Nanobody design against a Tubulinosematidae Sm domain-containing protein

The binder, a 125-residue nanobody, covered a largely hydrophobic patch of β-strands on the Sm domain-containing protein from Tubulinosematidae, with charged side chains around its rim. Nothing was measured in the lab: the structures were computed, and every effect on binding was a prediction.

Target: MPATNIFESFINKEISVKTQDTMYYGKLISIDGYLNCILENSTIVFNNNELKEDVLFIKGASIDHISIK

Starting nanobody: EVQLQASGGGFVQPGGSLRLSCAASGYTIGDHPMGWFRQAPGKEREFVSAIDSDSDDTTYYADSVKGRFTISRDNSKNTVYLQMNSLRAEDTATYYCAPVKKITGSGDVSGYDYWGQGTQVTVSS

A model of the two together, with the target as the first chain:
């Protein structure tokens, strides 16, 4: 089921995205009704390591939750 | 070696249109999400638009270009396009195409950190 309305208010805000074993932090640039999203100025946190990425595309099927950072 | 060449820029008046092309060699456009980015003098590079590698070619846009720009892909020509309509002075920038790193499940993060030469778009009356 698409869930477009609540997350559209997160556009341009700093958010966190959790997948099974990884946290992603960044500015939400775009999101669709299946929670596929584009993050800008991202930090990937996995196993106590950080990796910076300019832009990430995250498939909604992988997402456990999205929160305002 | 991978080459991504953006072209189609130029000088245009406000309200005008341009179509940018991004041709790839050594890289298959349809295998990863592709994106358009831009950088104006004195500003950081920013996201403009992306197209997913899925068969539905789902598209994404920054709010500032939504409704005016359209990204598309032609896999048979190994090329991505950006149709830019209703251009404004703030759209003036060098435009780049690049693959976008894709996060799927707990699996691979795929894509290249590769930037080709850009194409200049100048919008001025």
């Amino acid at each position: 089921m698409p869930a477009t309305n609540i997350f559209e208010s997160f556009i341009n805000k700093e958010i966190s995205v959790k997948t099974q074993d990884t946290m992603y932090y960044g500015k939400l640039i775009s999101i669709d009704g299946y929670l596929n999203c584009i993050l800008e100025n991202s930090t990937i946190v996995f196993n106590n390591n950080e990796l910076k990425e300019d832009v990430l595309f995250i498939k909604g099927a992988s997402i456990d939750h999205i929160s305002i950072k | 070696e991978v080459q991504l060449q953006a072209s189609g820029g130029g000088f245009v008046q406000p309200g005008g249109s341009l179509r940018l092309s991004c041709a790839a060699s050594g890289y298959t456009i349809g295998d990863h999400p592709m994106g358009w980015f831009r950088q104006a003098p004195g500003k950081e590079r920013e996201f403009v638009s992306a197209i997913d590698s899925d068969s539905d070619d789902t598209t994404y846009y920054a709010d500032s270009v939504k409704g005016r720009f359209t990204i598309s892909r032609d896999n048979s020509k190994n090329t991505v396009y950006l149709q830019m309509n209703s251009l404004r002075a703030e759209d003036t920038a060098t435009y780049y195409c690049a693959p976008v790193k894709k996060i799927t499940g707990s699996g691979d993060v795929s894509g290249y950190d590769y930037w080709g030469q850009g194409t200049q778009v100048t919008v001025s009356s």

Numbering is sequential along each chain rather than following an antibody scheme. At the start, the binder's P33, D52, Y60, V100 and K102 surrounded target F57. In CDR3, binder K101 and I103 hydrogen-bonded to the backbone of F57, while framework residues F37, F47 and Y60 covered target V55, I29 and I38. Salt bridges joined binder D52 and D54 to target K59, binder K101 to target E53, and binder R45 to target D54. Each round mutated the best binder so far, the current lead, and was judged against it.

1. With P33A, the binder was predicted to hold the target more tightly. This CDR1 position touched target F57 both as proline and as alanine, so the contacts did not explain the gain. A methyl group may simply have fitted better beside the aromatic ring. The variant became the current lead.

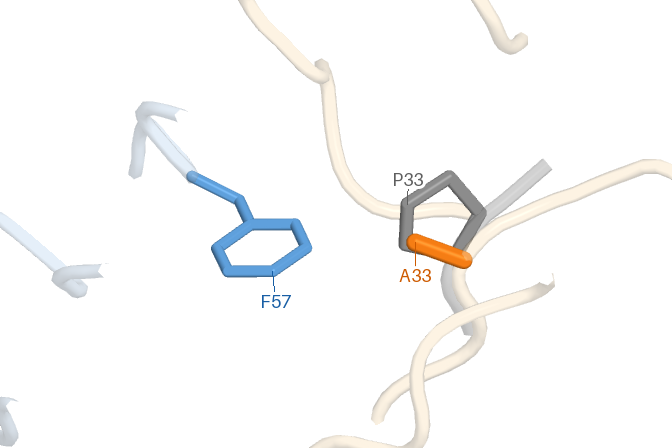
P33A beside target F57, with the old side chain in gray, the new one in orange and target residues in blue. Each close-up shows one of several predicted models, with close polar atoms joined by dashes; the description keeps to bonds found in a majority of the models.

2. The G105K variant's predicted engagement with the target faded sharply. The CDR3 glycine had only grazed target T19 and S62, yet with lysine no reliable complex emerged. The loop, as it then stood, may have needed glycine's flexibility or small size. The lead was unchanged.

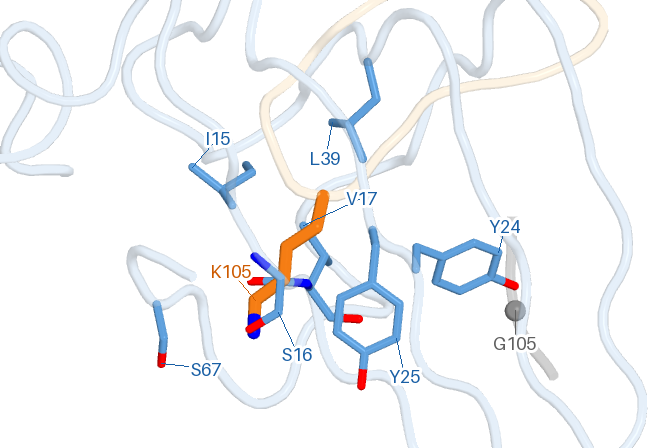
G105K laid onto the earlier design's pose, with target residues including V17, Y24 and Y25.

3. A33E+V100A was computed to be strongly unfavorable. Both binder positions, one in CDR1 and one in CDR3, had rested against target F57, and the variant could not be placed with confidence. Putting a charge beside the ring and trimming its hydrophobic cover were both plausible causes. Neither mutation was kept.

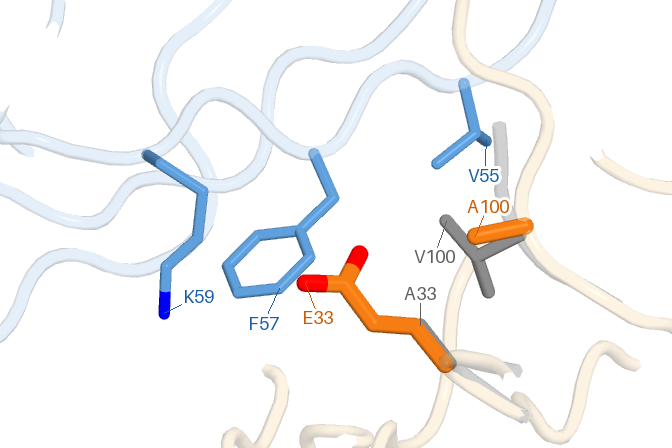
A33E+V100A laid onto the earlier design's pose, with target V55, F57 and K59.

4. For A33L+K101L+G105Y, predicted binding was far weaker than the current lead's. No dependable pose remained. Leucine could not reproduce binder K101's salt bridge to target E53, and the other two mutations added bulk near target F57 and S62. Their effects could not be separated, and all were dropped.

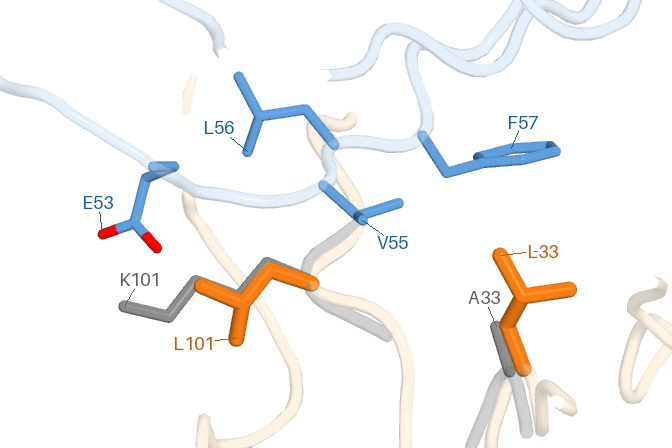
K101L and A33L with target E53, V55, L56 and F57.

5. The predicted effect of A33S+D52S+G105E was a large reduction in binding. Serine at CDR2 position 52 removed the charge that had paired with target K59, serine at 33 put a hydroxyl near target F57, and glutamate replaced the flexible glycine. With the pose uncertain, none could be singled out, and the lead stood.

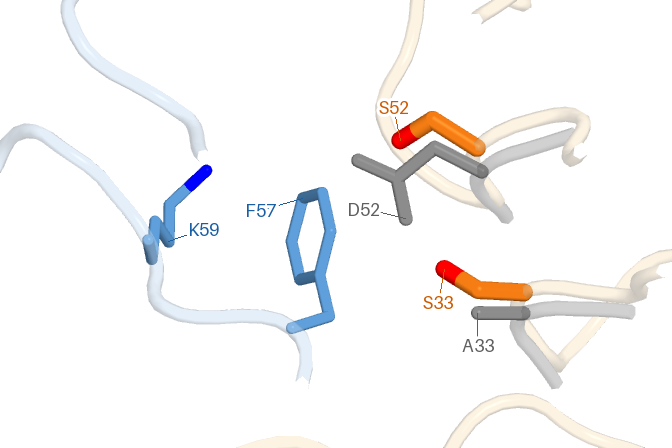
D52S and A33S near target F57 and K59.

6. With D52L, the binder was expected to bind much less avidly. The aspartate had both touched target F57 and formed a salt bridge with target K59. Leucine is similar in size and could suit an aromatic neighbor, yet it gave no credible complex, suggesting that the charge mattered. D52 was retained.

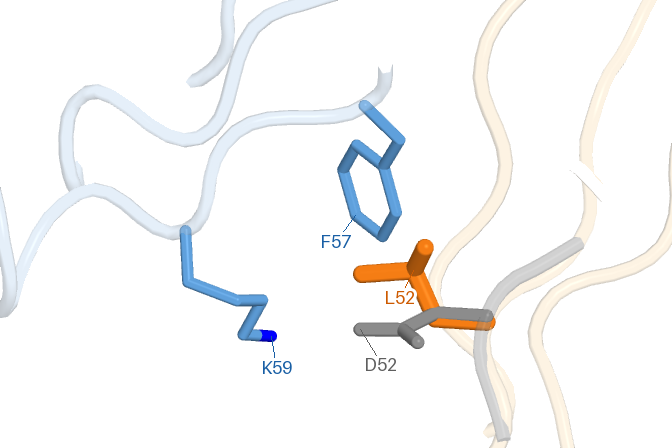
D52L laid onto the earlier design's pose, with target F57 and K59.

7. The D52Y+K102T+T104Y variant's modelled engagement weakened. Binder Y52 lay against target F57 and K59 but could not form the salt bridge. In CDR3, T102 kept F57 and lost K59, while Y104 leaned on K59, which threonine had only brushed. The new aromatic contacts apparently failed to offset the losses, and the variant was set aside.

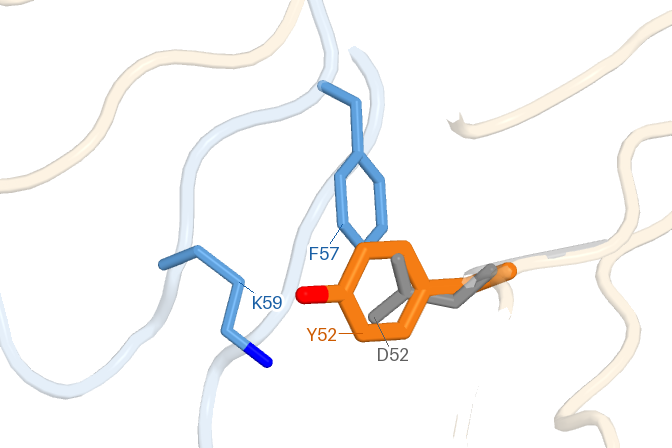
D52Y with target F57 and K59.

8. K102V+I103V+D108L came out as favorable in the prediction. Binder V102 still touched target F57 and K59, but no longer set a positive charge beside that lysine. V103 kept isoleucine's contacts with target Y24, L56 and I58, along with its backbone hydrogen bonds to F57 and K59. Position 108 had no lasting contact either way. Binder T104 and G105 also gained backbone hydrogen bonds to target S62, suggesting that CDR3 had settled more closely. All three mutations passed into the new lead.

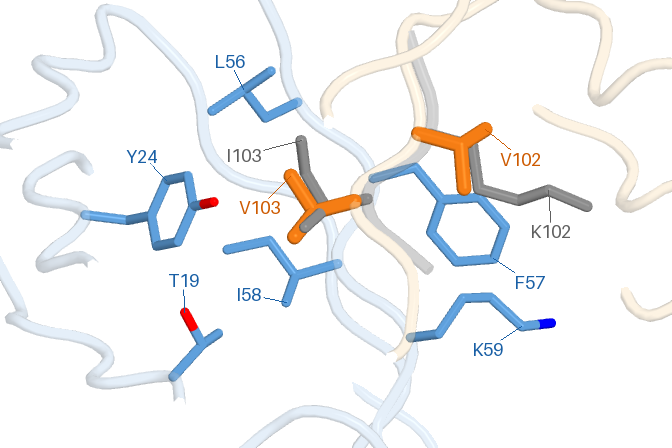
I103V and K102V with target Y24, L56, F57, I58 and K59.

9. For V103I+T104H, computed binding fell far below the current lead's. Isoleucine made the same contacts as valine, whereas histidine lay against target K59 and lost the backbone hydrogen bond that binder T104 had made to target S62. That shift may have contributed, but the two mutations were not tested separately. Both were discarded.

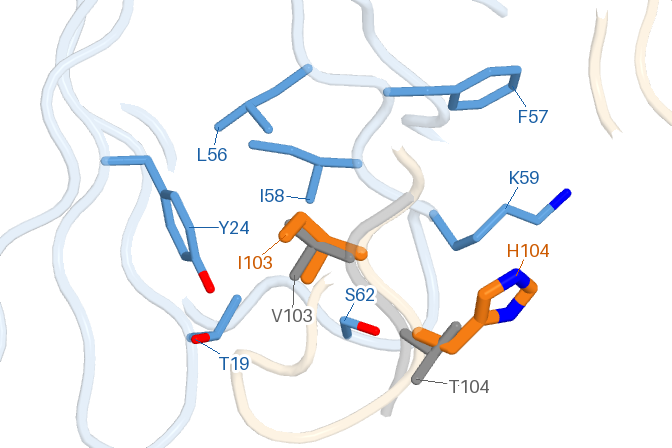
V103I+T104H with target Y24, L56, F57, I58, K59 and S62.

10. The effect of V102L+L108D was a steep drop in predicted binding. Binder L102 touched target F57 and K59 just as valine had, and position 108 stayed clear of the target, so the contacts offered no explanation. Either mutation might have altered the shape of CDR3. The lead stayed.

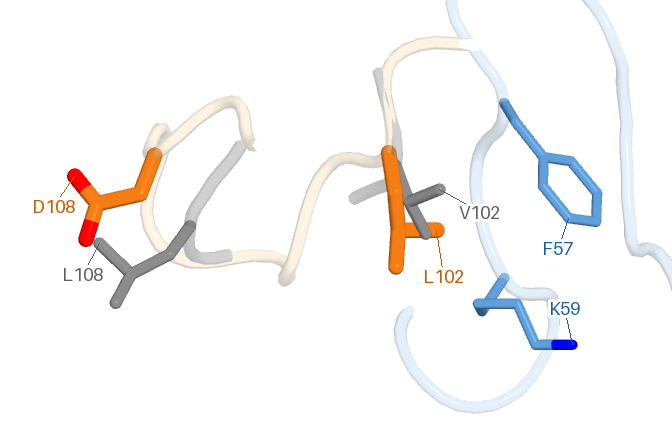
V102L+L108D, shown with target F57 and K59.

11. With D52Y+K101I, the binder was predicted to grip the target far more weakly. The pair removed the charges behind two salt bridges, to target K59 and E53, and no convincing pose was found. Y52 had still allowed a pose in round 7, so losing K101 as well may have tipped the balance. Neither was carried forward.

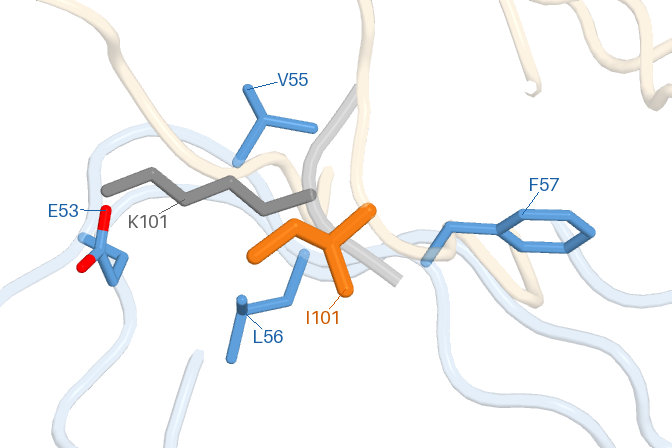
K101I laid onto the earlier design's pose, with target E53, V55, L56 and F57.

12. The T58S+G105K variant's predicted engagement intensified. In CDR2, serine gave up threonine's marginal contact with target D32. Binder K105 lay against target A61 and S62, replacing glycine's backbone hydrogen bond, while binder T104 lost its bond to S62 and V103 lost touch with target L56. The same lysine had fared badly in round 2, so its effect seemed to depend on the round 8 mutations, on S58, or on both. This became the current lead.

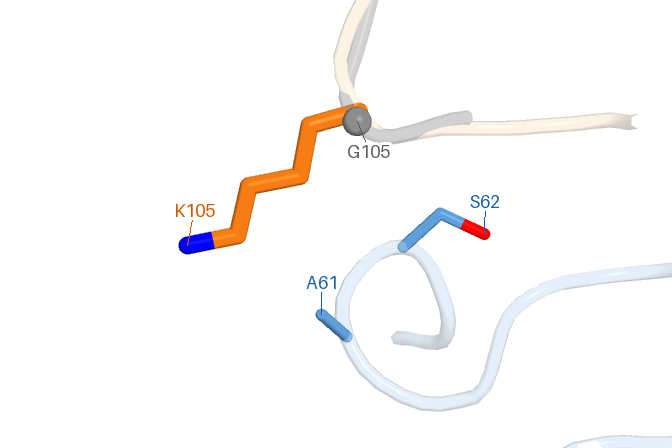
G105K with target A61 and S62.

13. V102K+K105G was unfavorable in the model. Lysine at binder position 102 still reached target F57 and K59, but brought like charges together again. Glycine at 105 lost target A61 and only skimmed S62. Either reversion could have been costly, and the lead was kept.

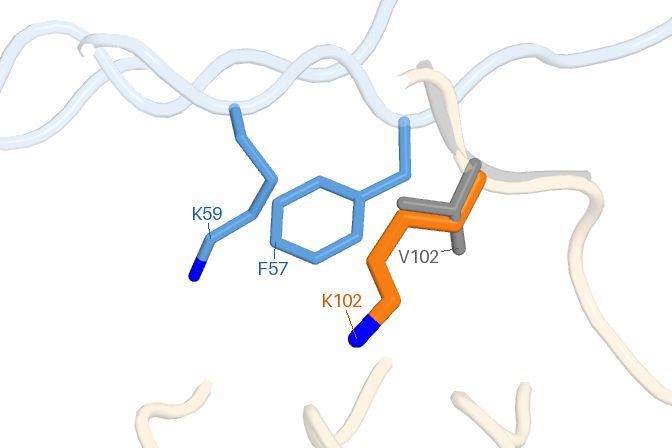
V102K with target F57 and K59.

14. For V102K alone, predicted binding was weaker than the current lead's. Its partners remained target F57 and K59, but this round isolated valine's advantage over lysine. A compact, β-branched side chain probably suited this strand-like stretch better, and it avoided repelling K59. V102 stayed.

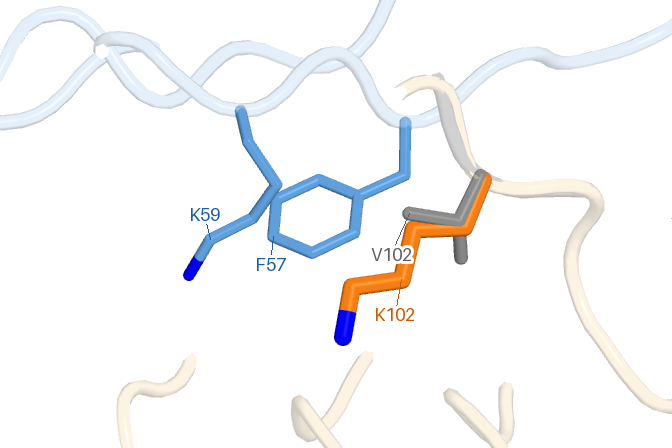
The single mutation V102K beside target F57 and K59.

15. The computed effect of V102L+V103P was a severe reduction in binding. Proline lacks an amide hydrogen, so it could not have kept both of binder V103's backbone bonds to target F57 and K59. That may explain why the pose became uncertain, although L102 had also appeared in a poor variant in round 10. Both were rejected.

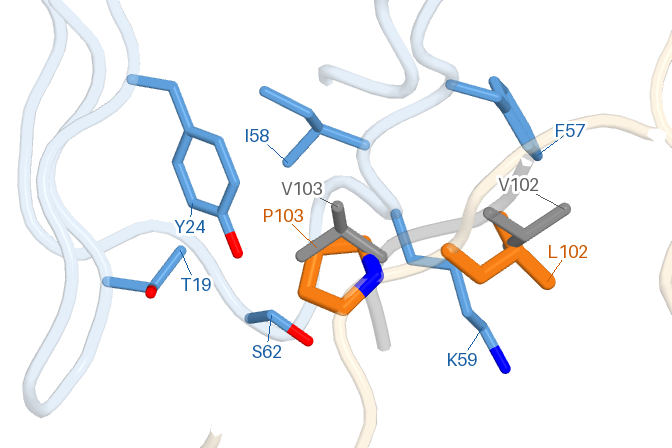
V103P and V102L with target Y24, F57, I58 and K59.

16. With D54S+K101E+T104S, the binder was expected to bind far less well. Binder D54, in CDR2, and T104 had made only glancing contacts in the lead, near target K59. K101E, however, turned the partner of target E53 into a like charge. That was the likeliest reason no trustworthy complex appeared, though it was not isolated. The lead held.

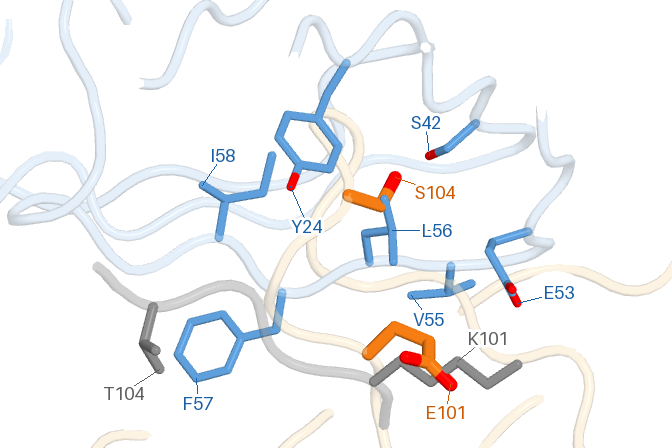
K101E and T104S laid onto the earlier design's pose, with target residues including E53, L56 and F57.

17. The V100N+V102L+V103E variant's predicted engagement fell away sharply. Asparagine brought a polar group to target F57, leucine enlarged another of that ring's neighbors, and glutamate put a charge where valine had met target Y24 and I58. No pose could be trusted, leaving the individual effects unresolved. The variant was not kept.

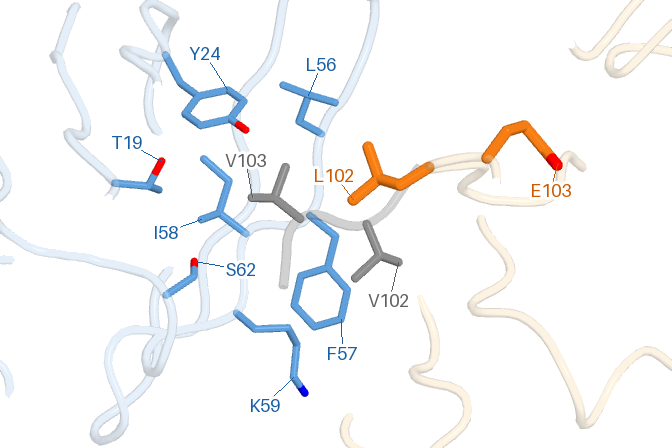
V103E and V102L laid onto the earlier design's pose, with target Y24, F57, I58 and K59.

The best design overall was the round 12 lead, carrying P33A+T58S+K102V+I103V+G105K+D108L. Its interface was modelled with confidence, and its predicted binding was far better than the starting nanobody's.

Final nanobody: EVQLQASGGGFVQPGGSLRLSCAASGYTIGDHAMGWFRQAPGKEREFVSAIDSDSDDSTYYADSVKGRFTISRDNSKNTVYLQMNSLRAEDTATYYCAPVKVVTKSGLVSGYDYWGQGTQVTVSS

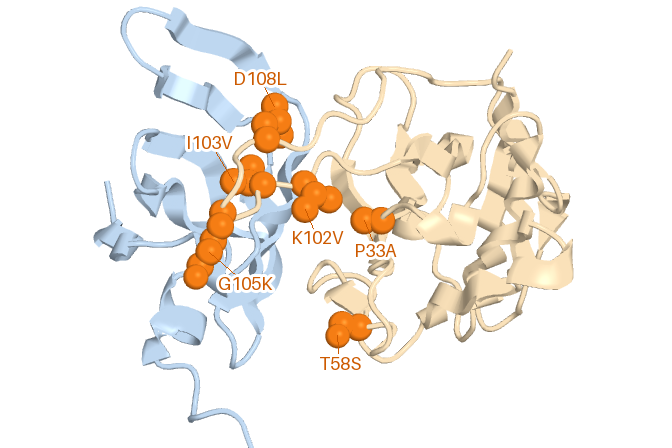
The final complex, with the target in pale blue, the binder in pale orange and side chains that differ from the start as orange spheres.

For this target, the predictions favored compact nonpolar side chains around F57, supplied by binder A33, V100 and V102. Binder V103 covered target Y24 and I58 and paired its backbone with F57 and K59. Two complementary charges flanked this center: binder D52 against target K59, and binder K101 against target E53. The aromatic framework residues F37, F47 and Y60 covered the rest of the patch, with hydrogen bonds to target E40 and D32, but were never varied. Lysine at binder position 105 reached target A61 and S62, though it was favored only in the later background, and the separate contributions of S58 and L108 remained unknown.

The predictions argued most directly against leucine at binder position 52 and lysine at 102. On the weaker evidence of combined mutations, they also disfavored other replacements for D52, any tested replacement for K101, bulk or polarity at 33, alanine or asparagine at 100, leucine at 102, proline or glutamate at 103, and aromatic rings at 104.